# Mutating a nanobody against a HigA2-like protein

The target is a HigA2-like helix-turn-helix domain-containing protein from Pseudomonas.

Target sequence: MTESNQAFSSIWDALEDSPAEAENMRIRTSLMTAIRDFIEVRQLSQADAAQLFNVTQPRISELQRGKIDLFSVDRLINMLAQGGMHVEVSVKTAA

Starting nanobody, numbered sequentially along the chain: QVQLVESGGGLVQAGGSLRLSCGASGTGFGILETGWYRQASGKQRELVASITFFGDTDYADSVKGRFTISRDNAKNTVYLQMNSLKPEDTAVYYCKADVYRSGSYYDYWGQGTQVTVSS

Modelled complex:
């Protein structure tokens, strides 16, 4: 887990009564962070990112602002794949 | 119920500094995109500063370079650091935040905190 991903995901620790929701939100946050990092590293404009990820430019703006409710895990995985990234999933039991 | 609570207002001399805090009462909430607004007597409420979930900030021209918005996600709290205060900054300051709760997102306003800058 990267430092920036860990810092953003900590807000979901506040959902202590809803561990399933908290986990879903941590995953969405991680996937959105990966897309955001990709855009930053490649220095893509919002227009270029929209073309690459096959979404509208307002959708890129919403993602960069962290409008998590507008993005499902499915949509985020599809966007990552469109951008040439591979999503690896690892599941562990809580120790 | 969620309530946003502002704190840190008060009376300060021109050139001074104040730090406002905005937090949610209770647990089970995520504070997302947040803005600080102010309303001077007899005027419309105006946006002063905003911060996104990922920490990107924006400021009204009248406060750029003097005010800084920040967030502490571990404390679920957003701050407004106000430096080089002027009498024109006198107003009631409100936070407005998108709050995640129980699978849904809601916009909430705080009750406001008075900031008075004397010359």
């Amino acid at each position: 887990m990267t430092e920036s991903n860990q810092a953003f995901s900590s807000i979901w620790d506040a959902l202590e009564d809803s561990p399933a929701e908290a986990e879903n939100m941590r995953i969405r946050t991680s996937l959105m962070t990966a897309i955001r990092d990709f855009i930053e590293v490649r220095q893509l404009s919002q227009a270029d990112a929209a073309q690459l990820f096959n979404v509208t430019q307002p959708r890129i703006s919403e993602l960069q602002r962290g409008k998590i409710d507008l993005f499902s895990v499915d949509r985020l995985i599809n966007m990552l794949a469109q951008g040439g990234m591979h999503v690896e999933v690892s599941v562990k039991t809580a120790a | 119920q969620v309530q946003l609570v502002e704190s840190g207002g008060g009376l300060v001399q021109a050139g001074g500094s104040l730090r406002l805090s905005c937090g949610a009462s209770g647990t089970g909430f995520g504070i997302l995109e947040t803005g600080w607004y102010r309303q001077a007597s007899g005027k419309q409420r105006e946006l002063v500063a905003s911060i996104t979930f990922f920490g990107d900030t924006d400021y009204a021209d009248s406060v750029k370079g003097r005010f800084t918005i920040s967030r502490d996600n571990a404390k679920n709290t957003v701050y407004l650091q106000m430096n080089s205060l002027k009498p024109e900054d006198t107003a009631v300051y409100y936070c407005k935040a998108d709050v995640y709760r129980s699978g849904s997102y809601y916009d909430y306003w705080g009750q406001g905190t008075q900031v008075t800058v004397s010359s």

All structures and binding outcomes here come from computational prediction, and none has been measured.

## Step 1: G28S+F53Y

In CDR1, G28 makes a backbone hydrogen bond to target A14. In CDR2, F53 lies against target F8, I11, W12, T29, G66 and I68, and its backbone bonds to R65.

The variant's affinity probably sinks below that of the starting design, which remains the reference, our best design so far. No reliable pose emerges. Tyrosine's hydroxyl may suit this largely nonpolar patch poorly, but losing glycine's flexibility could also matter.

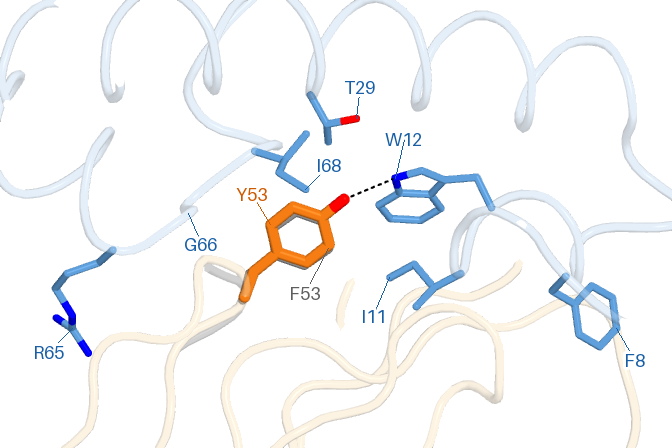
F53Y among target F8, I11, W12, T29, R65, G66 and I68, with the old side chain gray, the new one orange and target residues blue. Throughout, dashed lines are the polar contacts of just the one model drawn; the text goes by what most predictions agree on, which may be fewer bonds.

## Step 2: F29S+G103S

CDR1's F29 only grazes target I11, A14 and L15, while G103 in CDR3 bonds through its backbone to target E21.

After both mutations, the binder is expected to match the reference in affinity, and neither is kept. S29 stays peripheral, and S103 adds another hydrogen bond to E21. An exposed bond may earn little because it replaces bonds to water.

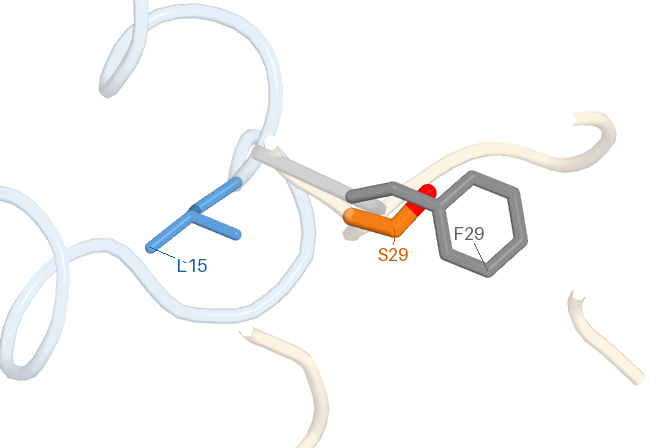
F29S beside target L15.

## Step 3: G30N

G30 in CDR1 sits just within reach of target I11 and L15.

Compared with the reference, G30N is predicted to reduce affinity sharply and is dropped. The variant cannot be placed with confidence. Asparagine's polar amide plausibly finds no good partners among these hydrophobic side chains.

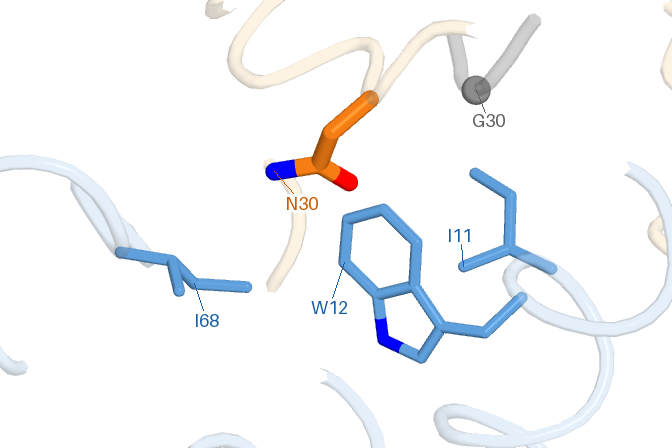
G30N, laid onto the reference pose, near target I11, W12 and I68.

## Step 4: F54W+Y100H

CDR2's F54 rests on target F8, M32, R36 and G66, and CDR3's Y100 on target W12, L15 and M25.

Modeling suggests that the binder gains affinity, and this variant becomes the reference. W54 keeps the old contacts, reaches target T29 and Q64, and hydrogen-bonds to the backbone of L63. H100 also retains its neighbors while bonding to target E21 and D69. Both rings combine packing with a well-placed nitrogen, so either could explain the gain.

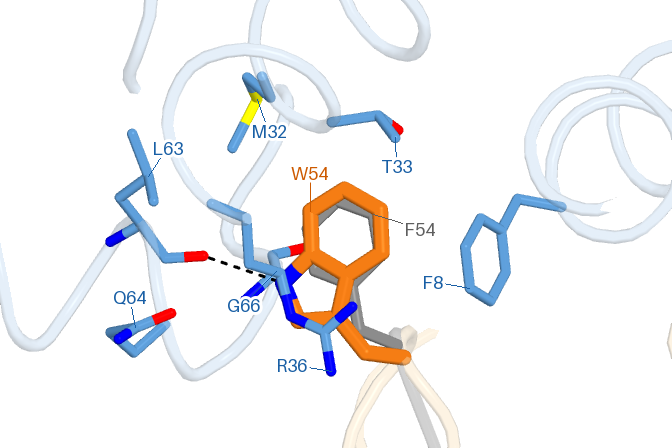
F54W among target F8, M32, T33, R36, L63, Q64 and G66.

## Step 5: G30I+Y105S

G30 now just brushes target I11, and Y105 in CDR3 leans on target D69 and L70.

In this binder, the pair is computed to boost binding, and both mutations are carried forward. I30 packs against target I11, W12 and L15, while S105 hardly reaches D69. Binder S102 gains a backbone bond to target E21, and G28 loses its bond to A14. Covering a hydrophobic patch with isoleucine is an attractive explanation, consistent with asparagine's result, though Y105S may contribute.

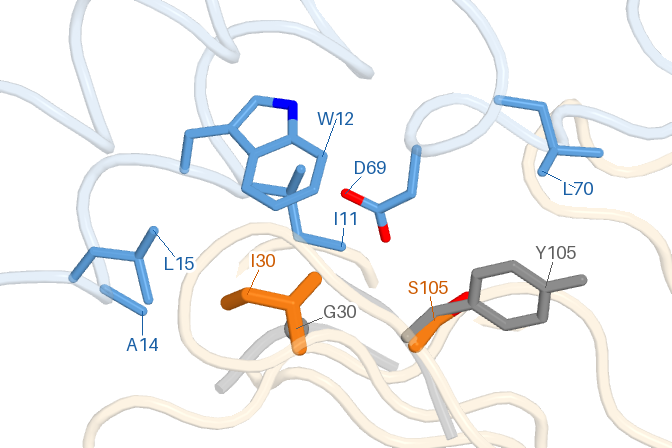
G30I and Y105S with target I11, W12, A14, L15, D69 and L70.

## Step 6: S102K

S102 in CDR3 holds target E21 through a backbone hydrogen bond.

The S102K variant's affinity probably stays level with the reference, which stands. Lysine keeps that bond but forms no salt bridge, suggesting that a nearby opposite charge is not enough.

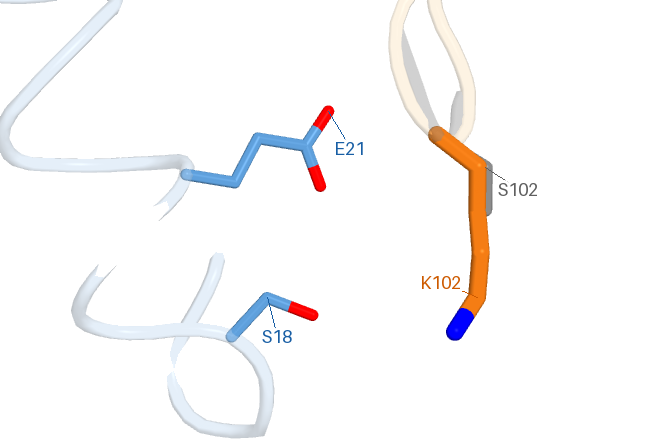
S102K near target S18 and E21.

## Step 7: L32F+W54V

CDR1's L32 contacts target W12. W54 spans target F8, T29, M32, R36 and Q64 through G66, and bonds to the L63 backbone.

After these mutations, the binder is expected to show a large loss in affinity, so both are discarded. There is no trustworthy pose to inspect. Valine lacks tryptophan's reach and hydrogen-bond donor, and phenylalanine might crowd target W12, but the effects cannot be separated.

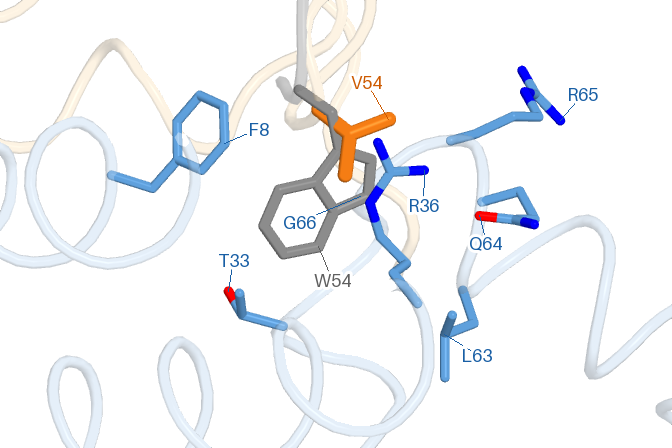
W54V, laid onto the reference pose, with target F8, T33, R36 and L63 through G66.

## Step 8: T52Q+W54Y

In CDR2, T52 rests against target R65, while W54 fills its broad site between target F8, R36 and L63.

Compared with the reference, the pair is predicted to reduce affinity greatly and is not kept. The binder adopts a different pose, in which Q52 has no consistent partner. Y54 still bonds to the L63 backbone and picks up target T33, but loses F8, T29 and R65. Preserving one hydrogen bond seems not to preserve the fit, though either mutation could cause the shift.

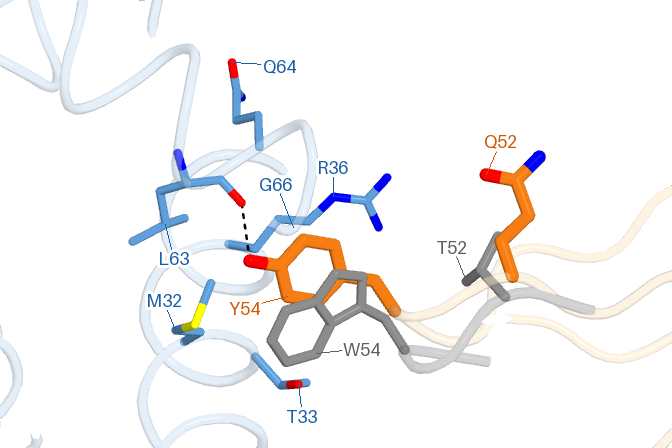
W54Y and T52Q, with the old binder laid onto the new pose, near target M32, T33, R36, L63, Q64 and G66.

## Step 9: T52I+S104R

T52 contacts target R65, and CDR3's S104 lies at the fringe of target D69.

Modeling suggests that the binder retains its affinity, and the reference is unchanged. I52, branched like threonine, still meets R65, while R104 remains marginal. Binder W54 and S105 gain hydrogen bonds to the target's Q64 backbone and D69, respectively. Meanwhile, framework N73 leaves target I11 and S102 releases E21, so these shifts may cancel.

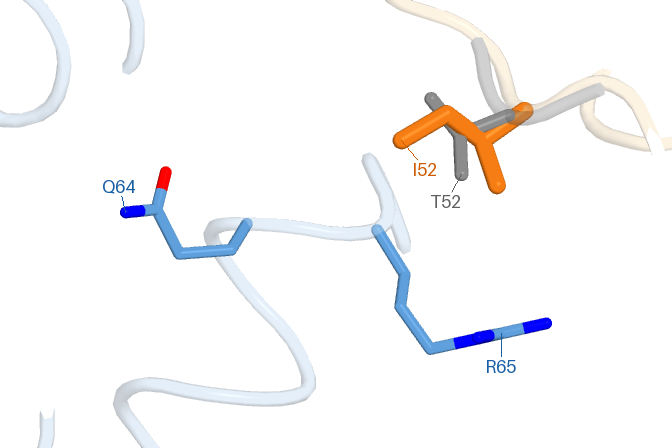
T52I beside target Q64 and R65.

## Step 10: T27M+S102G

CDR1's T27 skims target D17, and S102 has its backbone bond to target E21.

In this binder, the pair is computed to leave binding about the same, and neither mutation is adopted. M27 finds no lasting contact, and G102 gives up the bond. Both positions appear to contribute little.

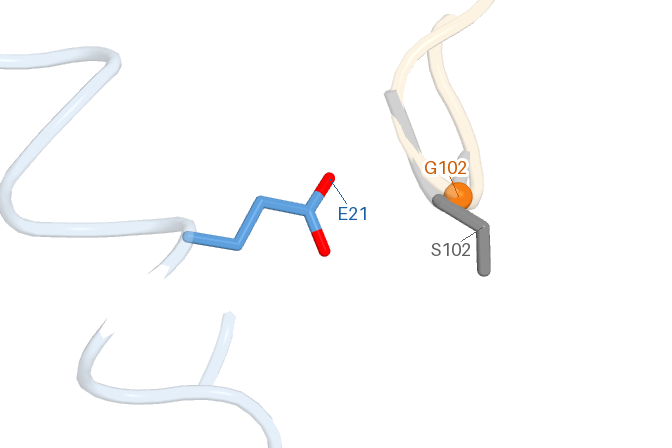
S102G beside target E21.

## Step 11: F29V

F29 makes only glancing contact with target L15.

The F29V variant's affinity probably rises above the reference, which it replaces. Valine touches L15 just as lightly, so the contacts do not explain the gain. An effect on the shape of CDR1 is possible.

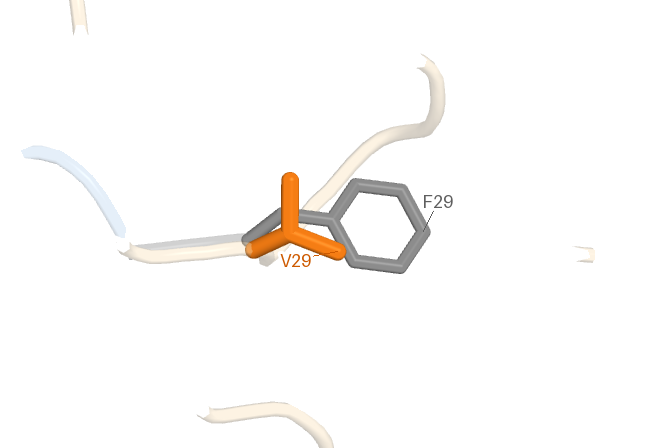
F29V, with no target residue close enough to be drawn.

## Step 12: H100S

H100 packs against target W12, M25 and D69, and hydrogen-bonds to E21 and D69.

After H100S, the binder is expected to show a loss in affinity, so histidine stays. Serine keeps only the D69 bond. Binder L32 also loses target W12, F53 trades target T29 for F8, and S105 gains a backbone bond to D69. This single mutation suggests that a small polar group cannot replace the ring's packing and reach.

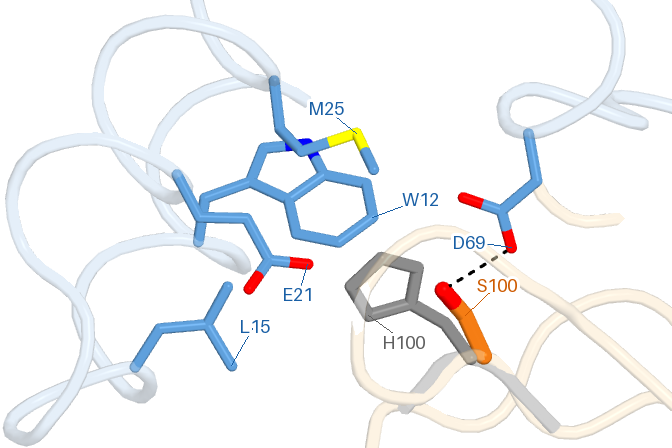
H100S among target W12, L15, E21, M25 and D69.

## Step 13: F53Y+S102T

F53 sits against target I11, W12, T29, G66 and I68, and the S102 backbone bonds to target E21.

Compared with the reference, the pair is predicted to reduce affinity and is set aside. Y53 loses I11 and W12, and T102 loses the hydrogen bond. Position 102 has tolerated other changes, and F53Y also featured in the first step's loss. The added hydroxyl is therefore the likelier cause, although it is never tested alone.

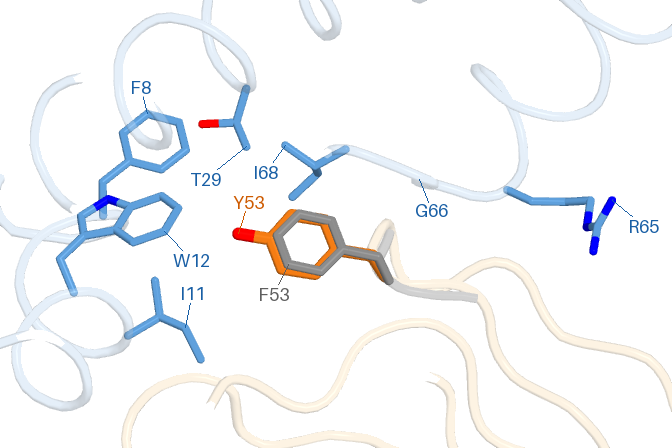
F53Y with target F8, I11, W12, T29, R65, G66 and I68.

## Step 14: E33T+W54A

CDR1's E33 forms salt bridges with target R65 and K67. W54 covers its site from target F8 to G66 and bonds to the L63 backbone.

Modeling suggests that the binder loses much of its affinity, and the reference stands. No dependable pose is found. Threonine removes the charge and alanine removes the ring, and either loss might be enough.

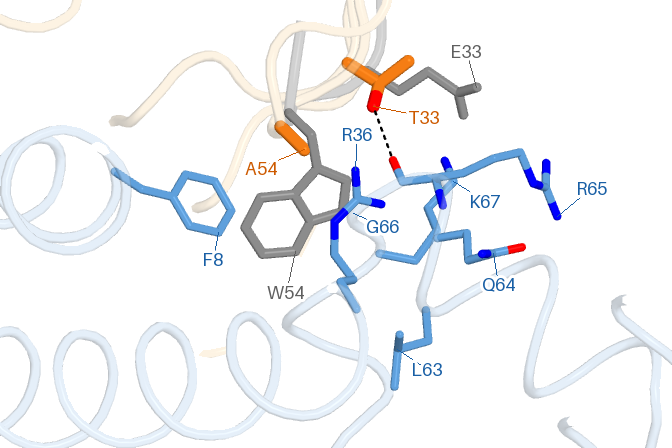
W54A and E33T with target F8, R36 and L63 through K67.

## Step 15: G103D

G103 bonds through its backbone to target E21.

In this binder, G103D is computed to have little effect on binding and is not kept. D103 loses the bond and only brushes target D69. Binder S102 also releases E21, and W54 loses target R65. Tolerance of an acid near two target acids suggests that this loop tip can move aside cheaply.

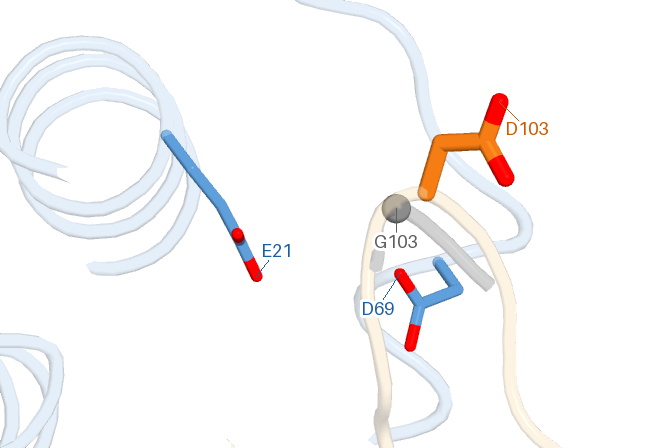
G103D near target E21 and D69.

## Step 16: S102R

S102 again starts with its backbone bond to target E21.

The S102R variant's affinity probably matches that of the reference, which is retained. Like lysine, arginine preserves the bond without adding a salt bridge, perhaps because its side chain stays in solvent.

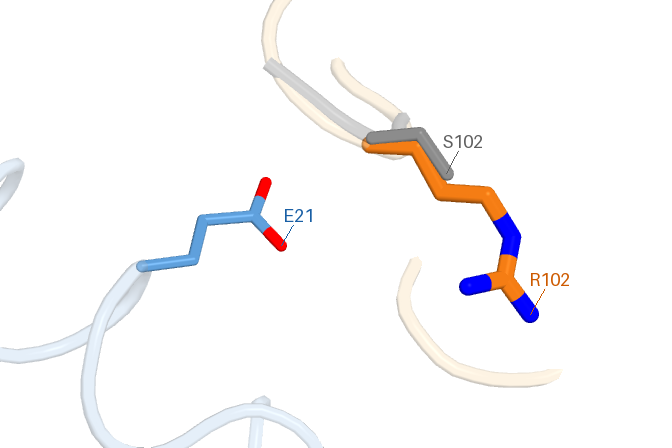
S102R beside target E21.

## The final design

The best design overall comes from step 11 and carries F29V+G30I+F54W+Y100H+Y105S. It is predicted to bind far better than the starting nanobody, with a confidently modeled interface.

Final sequence: QVQLVESGGGLVQAGGSLRLSCGASGTGVIILETGWYRQASGKQRELVASITFWGDTDYADSVKGRFTISRDNAKNTVYLQMNSLKPEDTAVYYCKADVHRSGSSYDYWGQGTQVTVSS

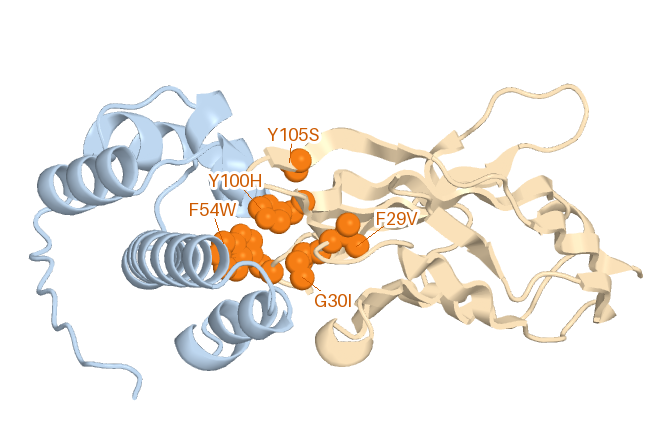
The whole final complex, with the target pale blue, the binder pale orange and side chains that differ from the start as orange spheres.

## What this target wants from a binder

The predictions favor nonpolar coverage of the target's helical patch at I11, W12 and L15, supplied by binder I30, L32 and F53. Beside it, they favor tryptophan at binder position 54, packing broadly and bonding to the target's L63 backbone. At position 100, they favor histidine, which packs on target W12 and M25 while bonding to E21 and D69. Only H100 among these is tested by a lone substitution.

Acidic binder residues complement the target's basic ones: E33 pairs with R65 and K67, D56 with R36, and D98 with K67. Their individual contributions remain untested. Valine is favored over phenylalanine at binder position 29 for unclear reasons, while positions 102 to 104 tolerate varied side chains without predicted gain.

The predictions argue against asparagine at binder position 30 and serine at 100. On the weaker evidence of paired mutations, they also discourage tyrosine at 53 and replacing W54 with valine, alanine or tyrosine.